Target, heat shock protein HslJ from Marinimicrobium (possibly one domain of it): MRRTMRAFKTLALMALALSAVTACQSFRTAAEQQSGPSLSEFQGSWRVVALSGDELDSSSHAFVEFSEPPRLTGNGGCNRFFGVYQYDESGLRIDSSLGSTRMACAAPVMAQEARMFELLPQAIAVQLTGSDVLVLKDADGTELLRATRQP

Starting design, a 64-residue minibinder: GKYPYYPPPYYEGDYFTFYFVNLKTGKRYKVRIPKDDPRYKDPDSFFDNFFDYLPYPYYYEEIA

Modelled complex:
Amino acid sequence: MRRTMRAFKTLALMALALSAVTACQSFRTAAEQQSGPSLSEFQGSWRVVALSGDELDSSSHAFVEFSEPPRLTGNGGCNRFFGVYQYDESGLRIDSSLGSTRMACAAPVMAQEARMFELLPQAIAVQLTGSDVLVLKDADGTELLRATRQP
Amino acid sequence: GKYPYYPPPYYEGDYFTFYFVNLKTGKRYKVRIPKDDPRYKDPDSFFDNFFDYLPYPYYYEEIA
């Protein structure tokens, strides 16, 4: 009776240790899926190809540029814009106080531009596929903006 | 749209001149950069360097 109780306690301790290892592996996998790229990986100029899943016309030259923080610049399709961003362990933050020129372009271009400027401050997550596809997401993981790297 | 439109950047005397709007507040600003400013090369290069002008409020002023 005393030998069987010791063997049972030893097996229980080994099972708890195995459960802890499994939990660490699950945590590592979840952390890797939720971690964004480093700042140096997503800095650069990005041609916007979609807004909220709606693909832009191939003739669009709308872009965003993430330079050394806090410099965010670009073009919404008609107007140049500039703003302030931060990127750290809490994710992406784009200050809603974007500055923009106010030139008139064709109505579809103006609508696209206004949509882009509305979406940018909502971004809190950055996803990078390879080095070439950028996706900005909101707090719910919804795609706001998709872009491709440009020179 | 609802908001007034401004011309593209232009020369006004000895100044490179343009307007921008704060999209959050709707406040409008007139920017005047001396055309001999060594940082100014063309209109596009100015927008790329705009953050270098932010510490110098006399280059831009709020307009009504």

The site spans a strand surface on the target, including Glu65, Arg71, Arg80 and Phe82, and a loop running from Ser96 to Ala104. The binder lays its first helix on the strands, while its second strand and N-terminal loop follow the target loop. Below, residues numbered 65 or higher are the target's and the rest are the binder's. All structures and changes in binding come from computation, not experiment.

The first candidate is Asp48Arg/Phe51Ile, and predicted affinity increases. In the binder's helix, Asp48 paired with the target's Arg80 but sat near the like-charged Glu65, whereas Arg48 forms a salt bridge with Glu65. Ile51 keeps the packing on Arg71 and Phe82 and trades Gly83 for Pro70, while Asn49 gains a hydrogen bond to Arg71. Charge matching and a better fit could both contribute, and both substitutions are carried forward.

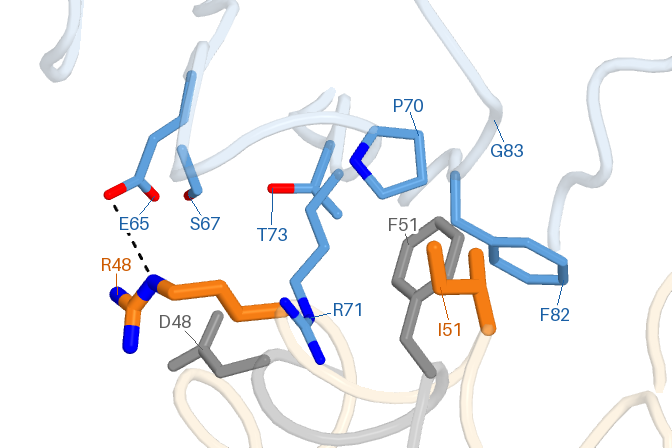
Asp48Arg/Phe51Ile near Glu65, Pro70, Arg71 and Phe82, with old side chains gray, new ones orange and target residues blue. Only one of the repeated predictions is pictured each time, with dashes for its possible hydrogen bonds; a bond that most other predictions lack is treated as absent in the text.

With Phe50Leu/Asp52Glu, the modelled interaction gets weaker. Leu50 still rests on the target's Phe82, and Glu52 keeps the salt bridge to Arg71. However, Ile51 leaves Pro70 and Phe82 for Val84, so the smaller hydrophobe or the longer acid may seat the helix less well.

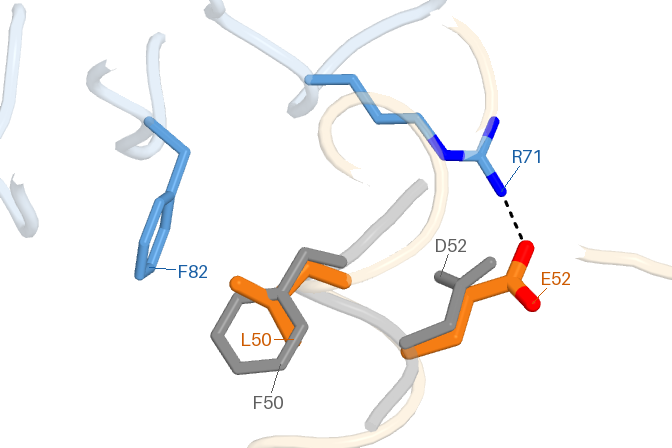
Phe50Leu/Asp52Glu beside the target's Arg71 and Phe82.

Tyr6Asp/Pro8Ser leaves predicted affinity about the same. Position 6, in the N-terminal loop, hydrogen-bonds to the target's Arg102 backbone to backbone, which aspartate can do as well as tyrosine. Ser8 only grazes Met103, where proline packed, and Tyr5 loses Met110, apparently at little net cost.

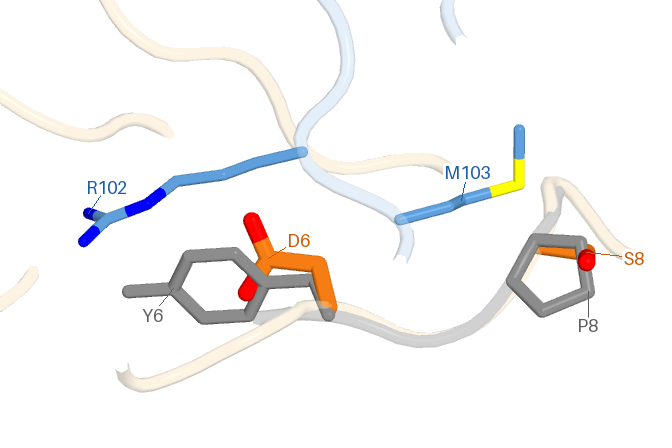
Tyr6Asp/Pro8Ser with the target's Arg102 and Met103.

The predicted effect of Lys2Ser/Lys24Gln is neutral. Lys2 hardly reached the target's Arg102, and serine makes no lasting contact. In the loop after the second strand, Gln24 packs on Ser96 and Ser97 as lysine did and adds a hydrogen bond to Ser96. Neither positive charge seems essential.

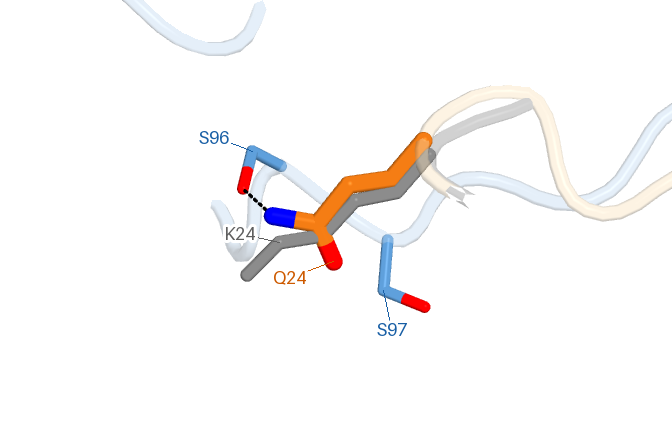
Lys24Gln against the target's Ser96 and Ser97.

Arg48Asp/Phe50Met is about as good a predicted binder as the best design so far. Asp48 again sits near Glu65, but recovers its salt bridge to Arg80 and a backbone hydrogen bond to Arg71, which may compensate. Flexible, hydrophobic Met50 still covers Phe82. Ile51 is present here, hinting that the earlier gain did not rest on Arg48 alone.

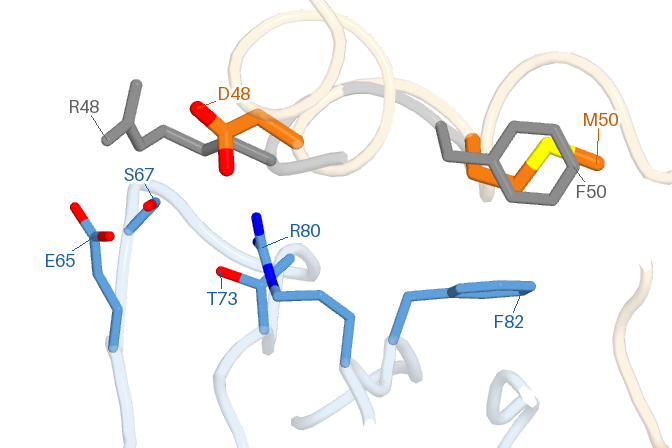
Arg48Asp/Phe50Met with the target's Glu65, Arg80 and Phe82.

For Pro9Glu/Lys24Gln, predicted affinity decreases sharply. Gln24 hydrogen-bonds to Ser96 and Ser97 and was tolerated before, so suspicion falls on Glu9. Pro9 only brushed Met103, yet in this candidate the binder's Tyr5 loses its packing on Arg102, Met103 and Ala104. Proline restricts the backbone, and probably helps hold this loop in a shape that presents Tyr5.

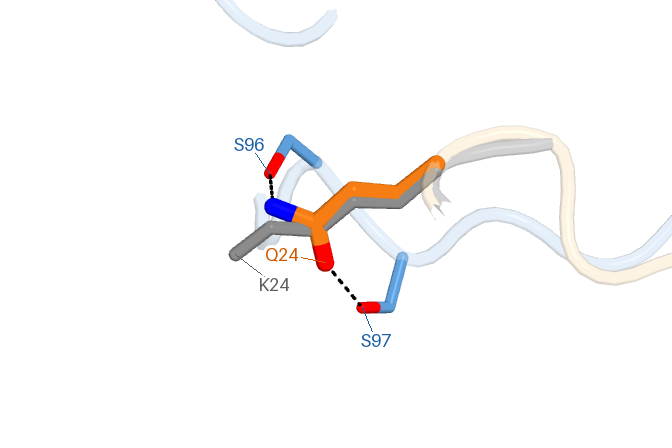
Lys24Gln next to the target's Ser96 and Ser97.

Val21Pro/Leu23Tyr is a much poorer predicted binder, with no reliable placement on the target. Val21 and Leu23 made backbone hydrogen bonds to Ser100 and Leu98, pairing the binder with the target loop. Proline lacks an amide hydrogen and fits strands badly, while tyrosine may be too bulky where leucine lay against Leu98 and Phe117. Either could disrupt the pairing.

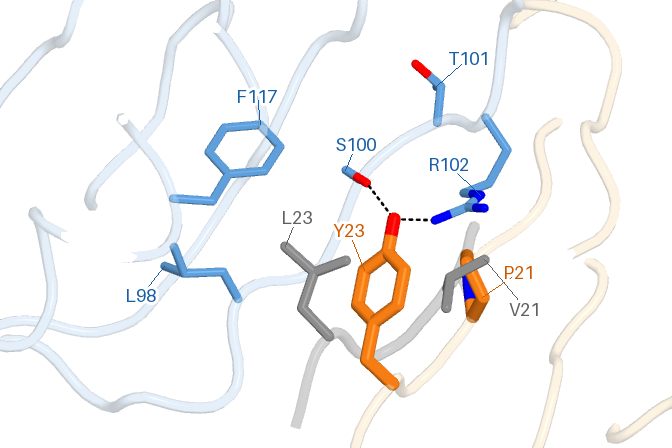
Val21Pro/Leu23Tyr with the target's Leu98, Ser100, Arg102 and Phe117.

Tyr3Leu alone produces no clear change in predicted affinity. Tyrosine made only glancing contact with the target's Arg102. Leucine packs on it, and the backbones of Leu3 and Pro4 hydrogen-bond to it, though Ile51 loses Phe82. The closer contact brings no net benefit, so the substitution is not kept here.

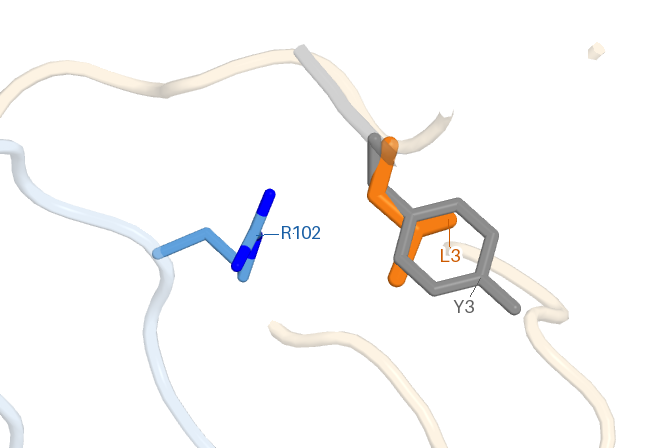
Tyr3Leu beside the target's Arg102.

The predicted effect of Asp44Phe/Arg48Gln is negative. The helix gives up its salt bridges from Asp44 to Arg80 and from Arg48 to Glu65. In exchange, Phe44 just skims Arg80 and Gln48 packs on Thr73, while Asn49 loses its hydrogen bond to Arg71. Neutral side chains seem a poor trade on this charged surface.

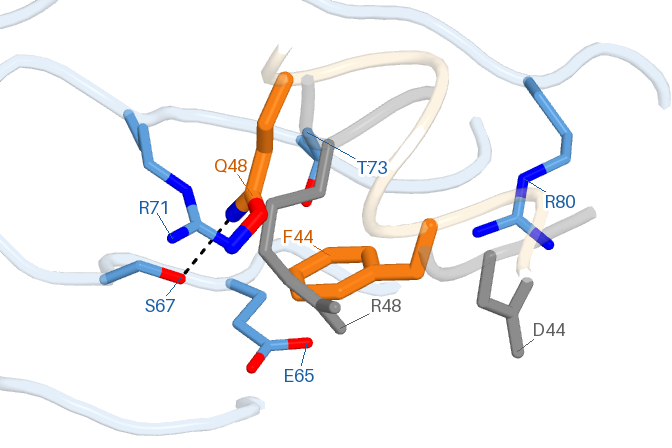
Asp44Phe/Arg48Gln near the target's Glu65, Thr73 and Arg80, with the old binder laid onto the new pose.

With Val21Pro/Phe47Tyr, the modelled interaction gets far weaker, and again the binding position is uncertain. Phe47 packed on the target's Arg80 and Thr101, and the effect of adding a hydroxyl cannot be separated out. Since Pro21 is common to both candidates that lose their placement, broken backbone pairing with Ser100 is the likelier cause.

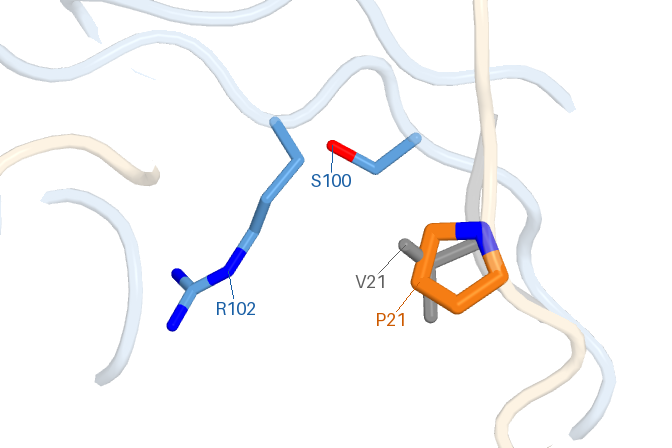
Val21Pro by the target's Ser100 and Arg102, with the variant laid onto the earlier design's pose.

Leu23Ser/Arg48Tyr makes a poorer predicted binder. Ser23 keeps the backbone pairing with Leu98 and adds hydrogen bonds to the target's main chain, but no longer packs on Ser100 or Phe117. Tyr48 lies on Ser67 and Arg71 without a salt bridge to Glu65. The new contacts apparently cannot replace the lost hydrophobic packing and charge pairing.

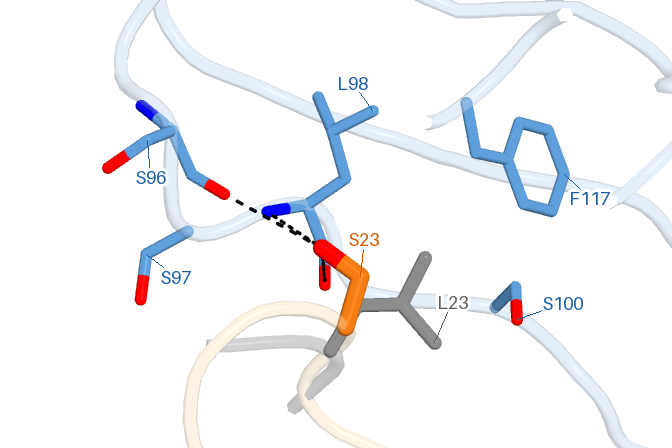
Leu23Ser with the target's Ser96, Leu98, Ser100 and Phe117.

Predicted affinity decreases greatly with Pro7Trp/Phe20His. Pro7 scarcely met Met103 and tryptophan finds no stable contact, while Tyr5 comes away from Met103, Ala104 and Met110. On the second strand, His20 still packs on the target's Phe82 but is more polar than phenylalanine. A distorted loop, a poorer hydrophobic match or both may be responsible.

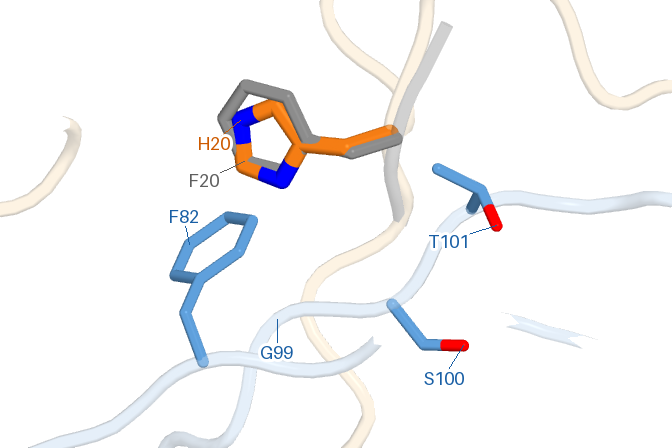
Phe20His near the target's Phe82, Gly99, Ser100 and Thr101.

Lys24Arg leaves the modelled interaction essentially unchanged. Arginine packs on the target's Ser96 but not Ser97. These small polar residues offer no counter-charge, which may be why several long polar side chains appear acceptable here.

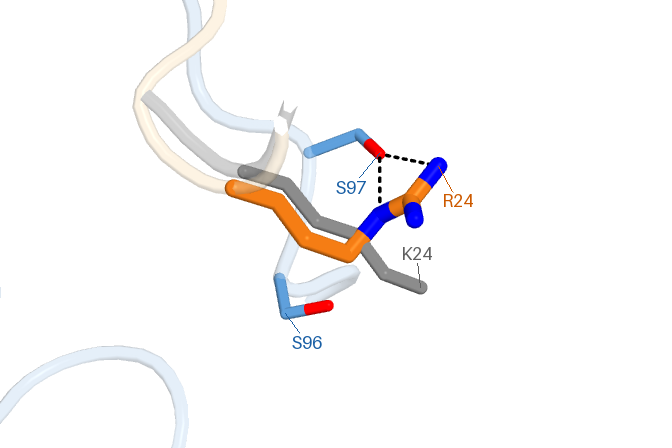
Lys24Arg alongside the target's Ser96 and Ser97.

For Tyr56Asp, the predicted effect is positive. Neither residue, in the loop after the helix, makes persistent contact with the target. Phe47 even loses Thr101 and Ile51 loses Phe82, so the contacts do not explain the gain. An effect on the binder's own conformation or charge is possible. Asp56 joins Arg48 and Ile51 in the best design so far.

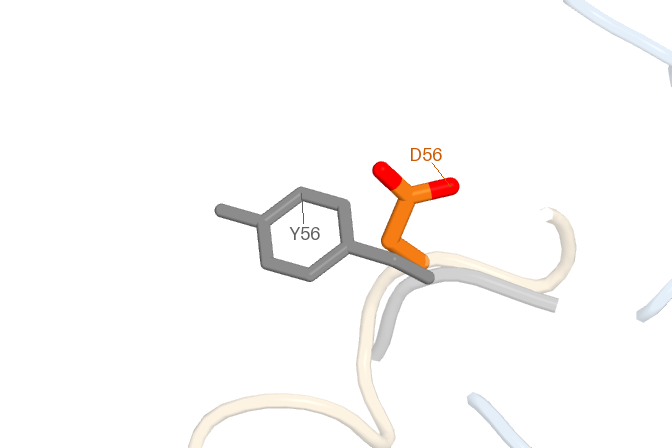
Tyr56Asp, with the old binder laid onto the new pose and no target residue close enough to draw.

Pro7Ala/Leu54Val brings a large decrease in predicted affinity. Alanine touches Met103 as lightly as proline did, and helix position 54 stays off the target, so direct contacts give no explanation. Alanine may loosen the loop, and β-branched valine suits helices less well than leucine. Both a large and a small replacement for Pro7 have now fared badly, though neither was tested alone.

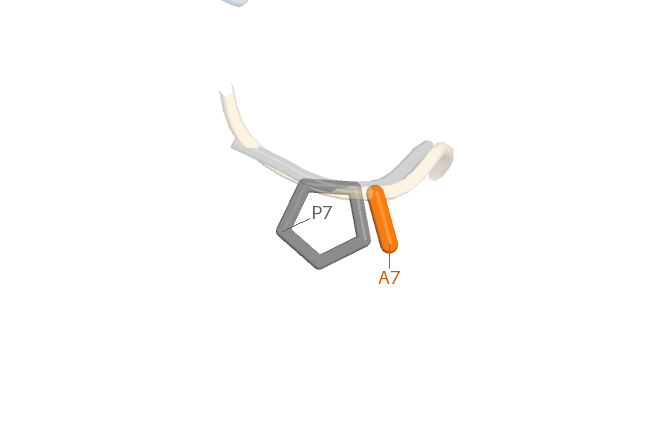
Pro7Ala, with no target residue near enough to be shown.

With Tyr3Leu/Phe46Leu, the modelled interaction gets stronger. Leu3 again packs on the target's Arg102 and hydrogen-bonds to it through the backbone, while helix position 46 has no lasting target contact before or after. Because Tyr3Leu was neutral earlier, the gain may come from Leu46 adjusting the binder's own packing, or from Leu3 working differently alongside Leu46 and Asp56. Both substitutions are kept.

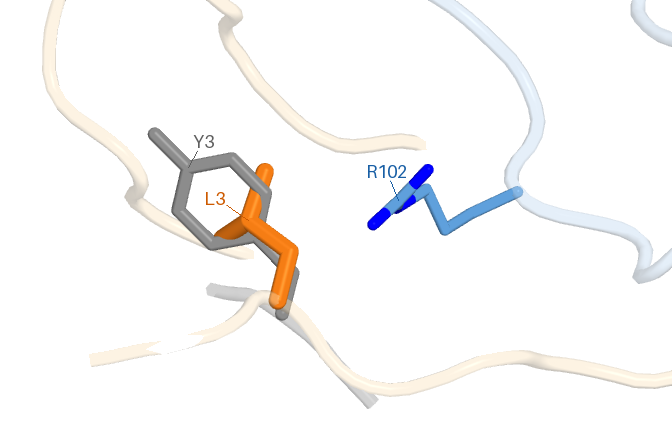
Tyr3Leu against the target's Arg102.

Pro43Glu has little predicted effect. Glutamate gives this previously uninvolved helix position a salt bridge to the target's Arg80. That arginine already has a partner in Asp44, so another acid may add little, and the substitution is not adopted.

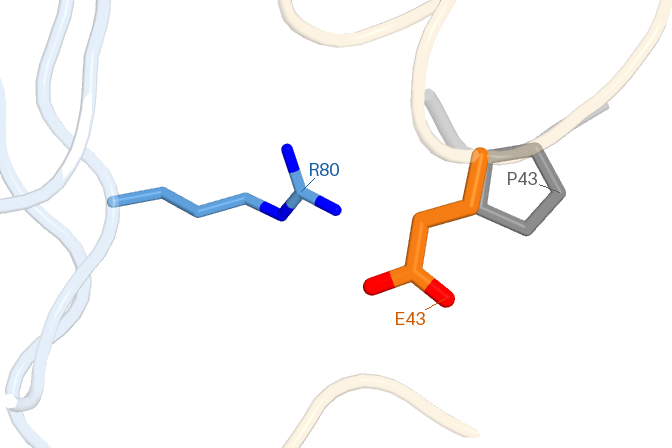
Pro43Glu with the target's Arg80.

Arg48Asp/Ile51Phe restores the starting residues at these positions, and predicted affinity decreases. Asp48 sits near Glu65, this time without a salt bridge to Arg80. Phe51 keeps Arg71 but moves from Pro70 and Val84 to Thr73, Phe82 and Gly83, and Tyr6 loses its packing on Arg102. Since Asp48 was tolerated alongside Met50 and Ile51, the isoleucine may matter more, although no candidate isolates it.

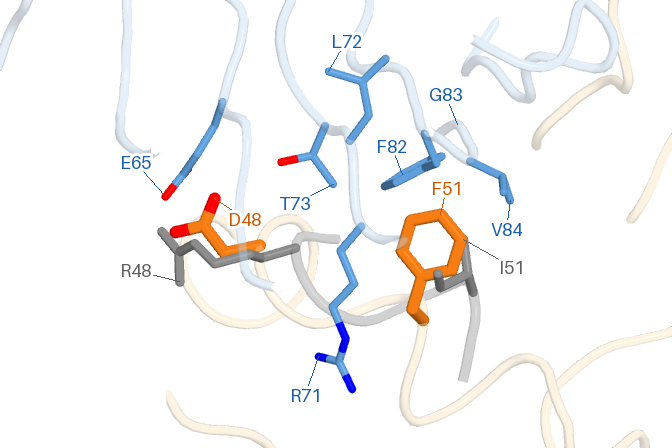
Arg48Asp/Ile51Phe among the target's Glu65, Arg71, Thr73, Phe82 and Val84.

The best design overall carries Tyr3Leu/Phe46Leu/Asp48Arg/Phe51Ile/Tyr56Asp. It is a much better predicted binder than the starting design, and its interface is modelled with confidence.

Its sequence is: GKLPYYPPPYYEGDYFTFYFVNLKTGKRYKVRIPKDDPRYKDPDSLFRNFIDYLPDPYYYEEIA

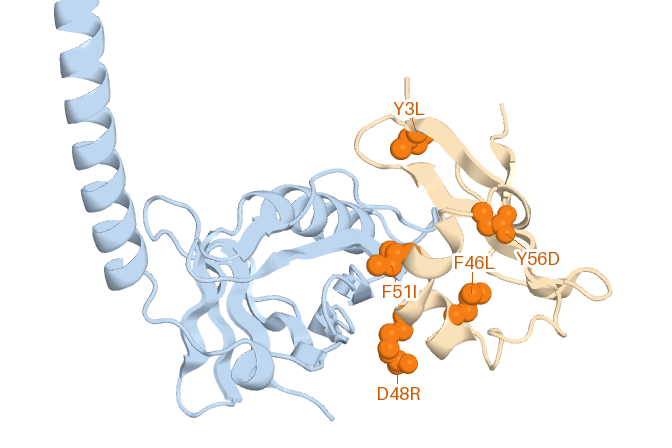
The final complex, with the target pale blue, the binder pale orange and side chains that differ from the start as orange spheres.

For this target, the predictions favor a binder that pairs its backbone with Leu98, Ser100 and Arg102 through positions 23, 21 and 6. Position 21 should suit a strand, as valine does, and should not be proline. Position 23 appears to need a medium-sized hydrophobe against Leu98 and Phe117. Tyr5 should lie across Arg102, Met103 and Ala104, and the prolines at 7 and 9 are best retained, probably to shape that loop. Positions 6, 8 and 24 are more forgiving.

On the strand surface, the predictions favor hydrophobic Phe20 and Phe50 on the target's Phe82, Phe47 on Arg80 and Thr101, and Ile51 against Pro70, Arg71 and Val84. Complementary charges surround them, with Asp44 facing Arg80, Arg48 facing Glu65 and Asp52 facing Arg71. Avoid neutralizing 44 and 48 together, and expect little from another acid near Arg80. Away from the interface, Asp56 is favored, as is Leu46 in combination with Leu3, so positions that hardly touch the target still deserve attention.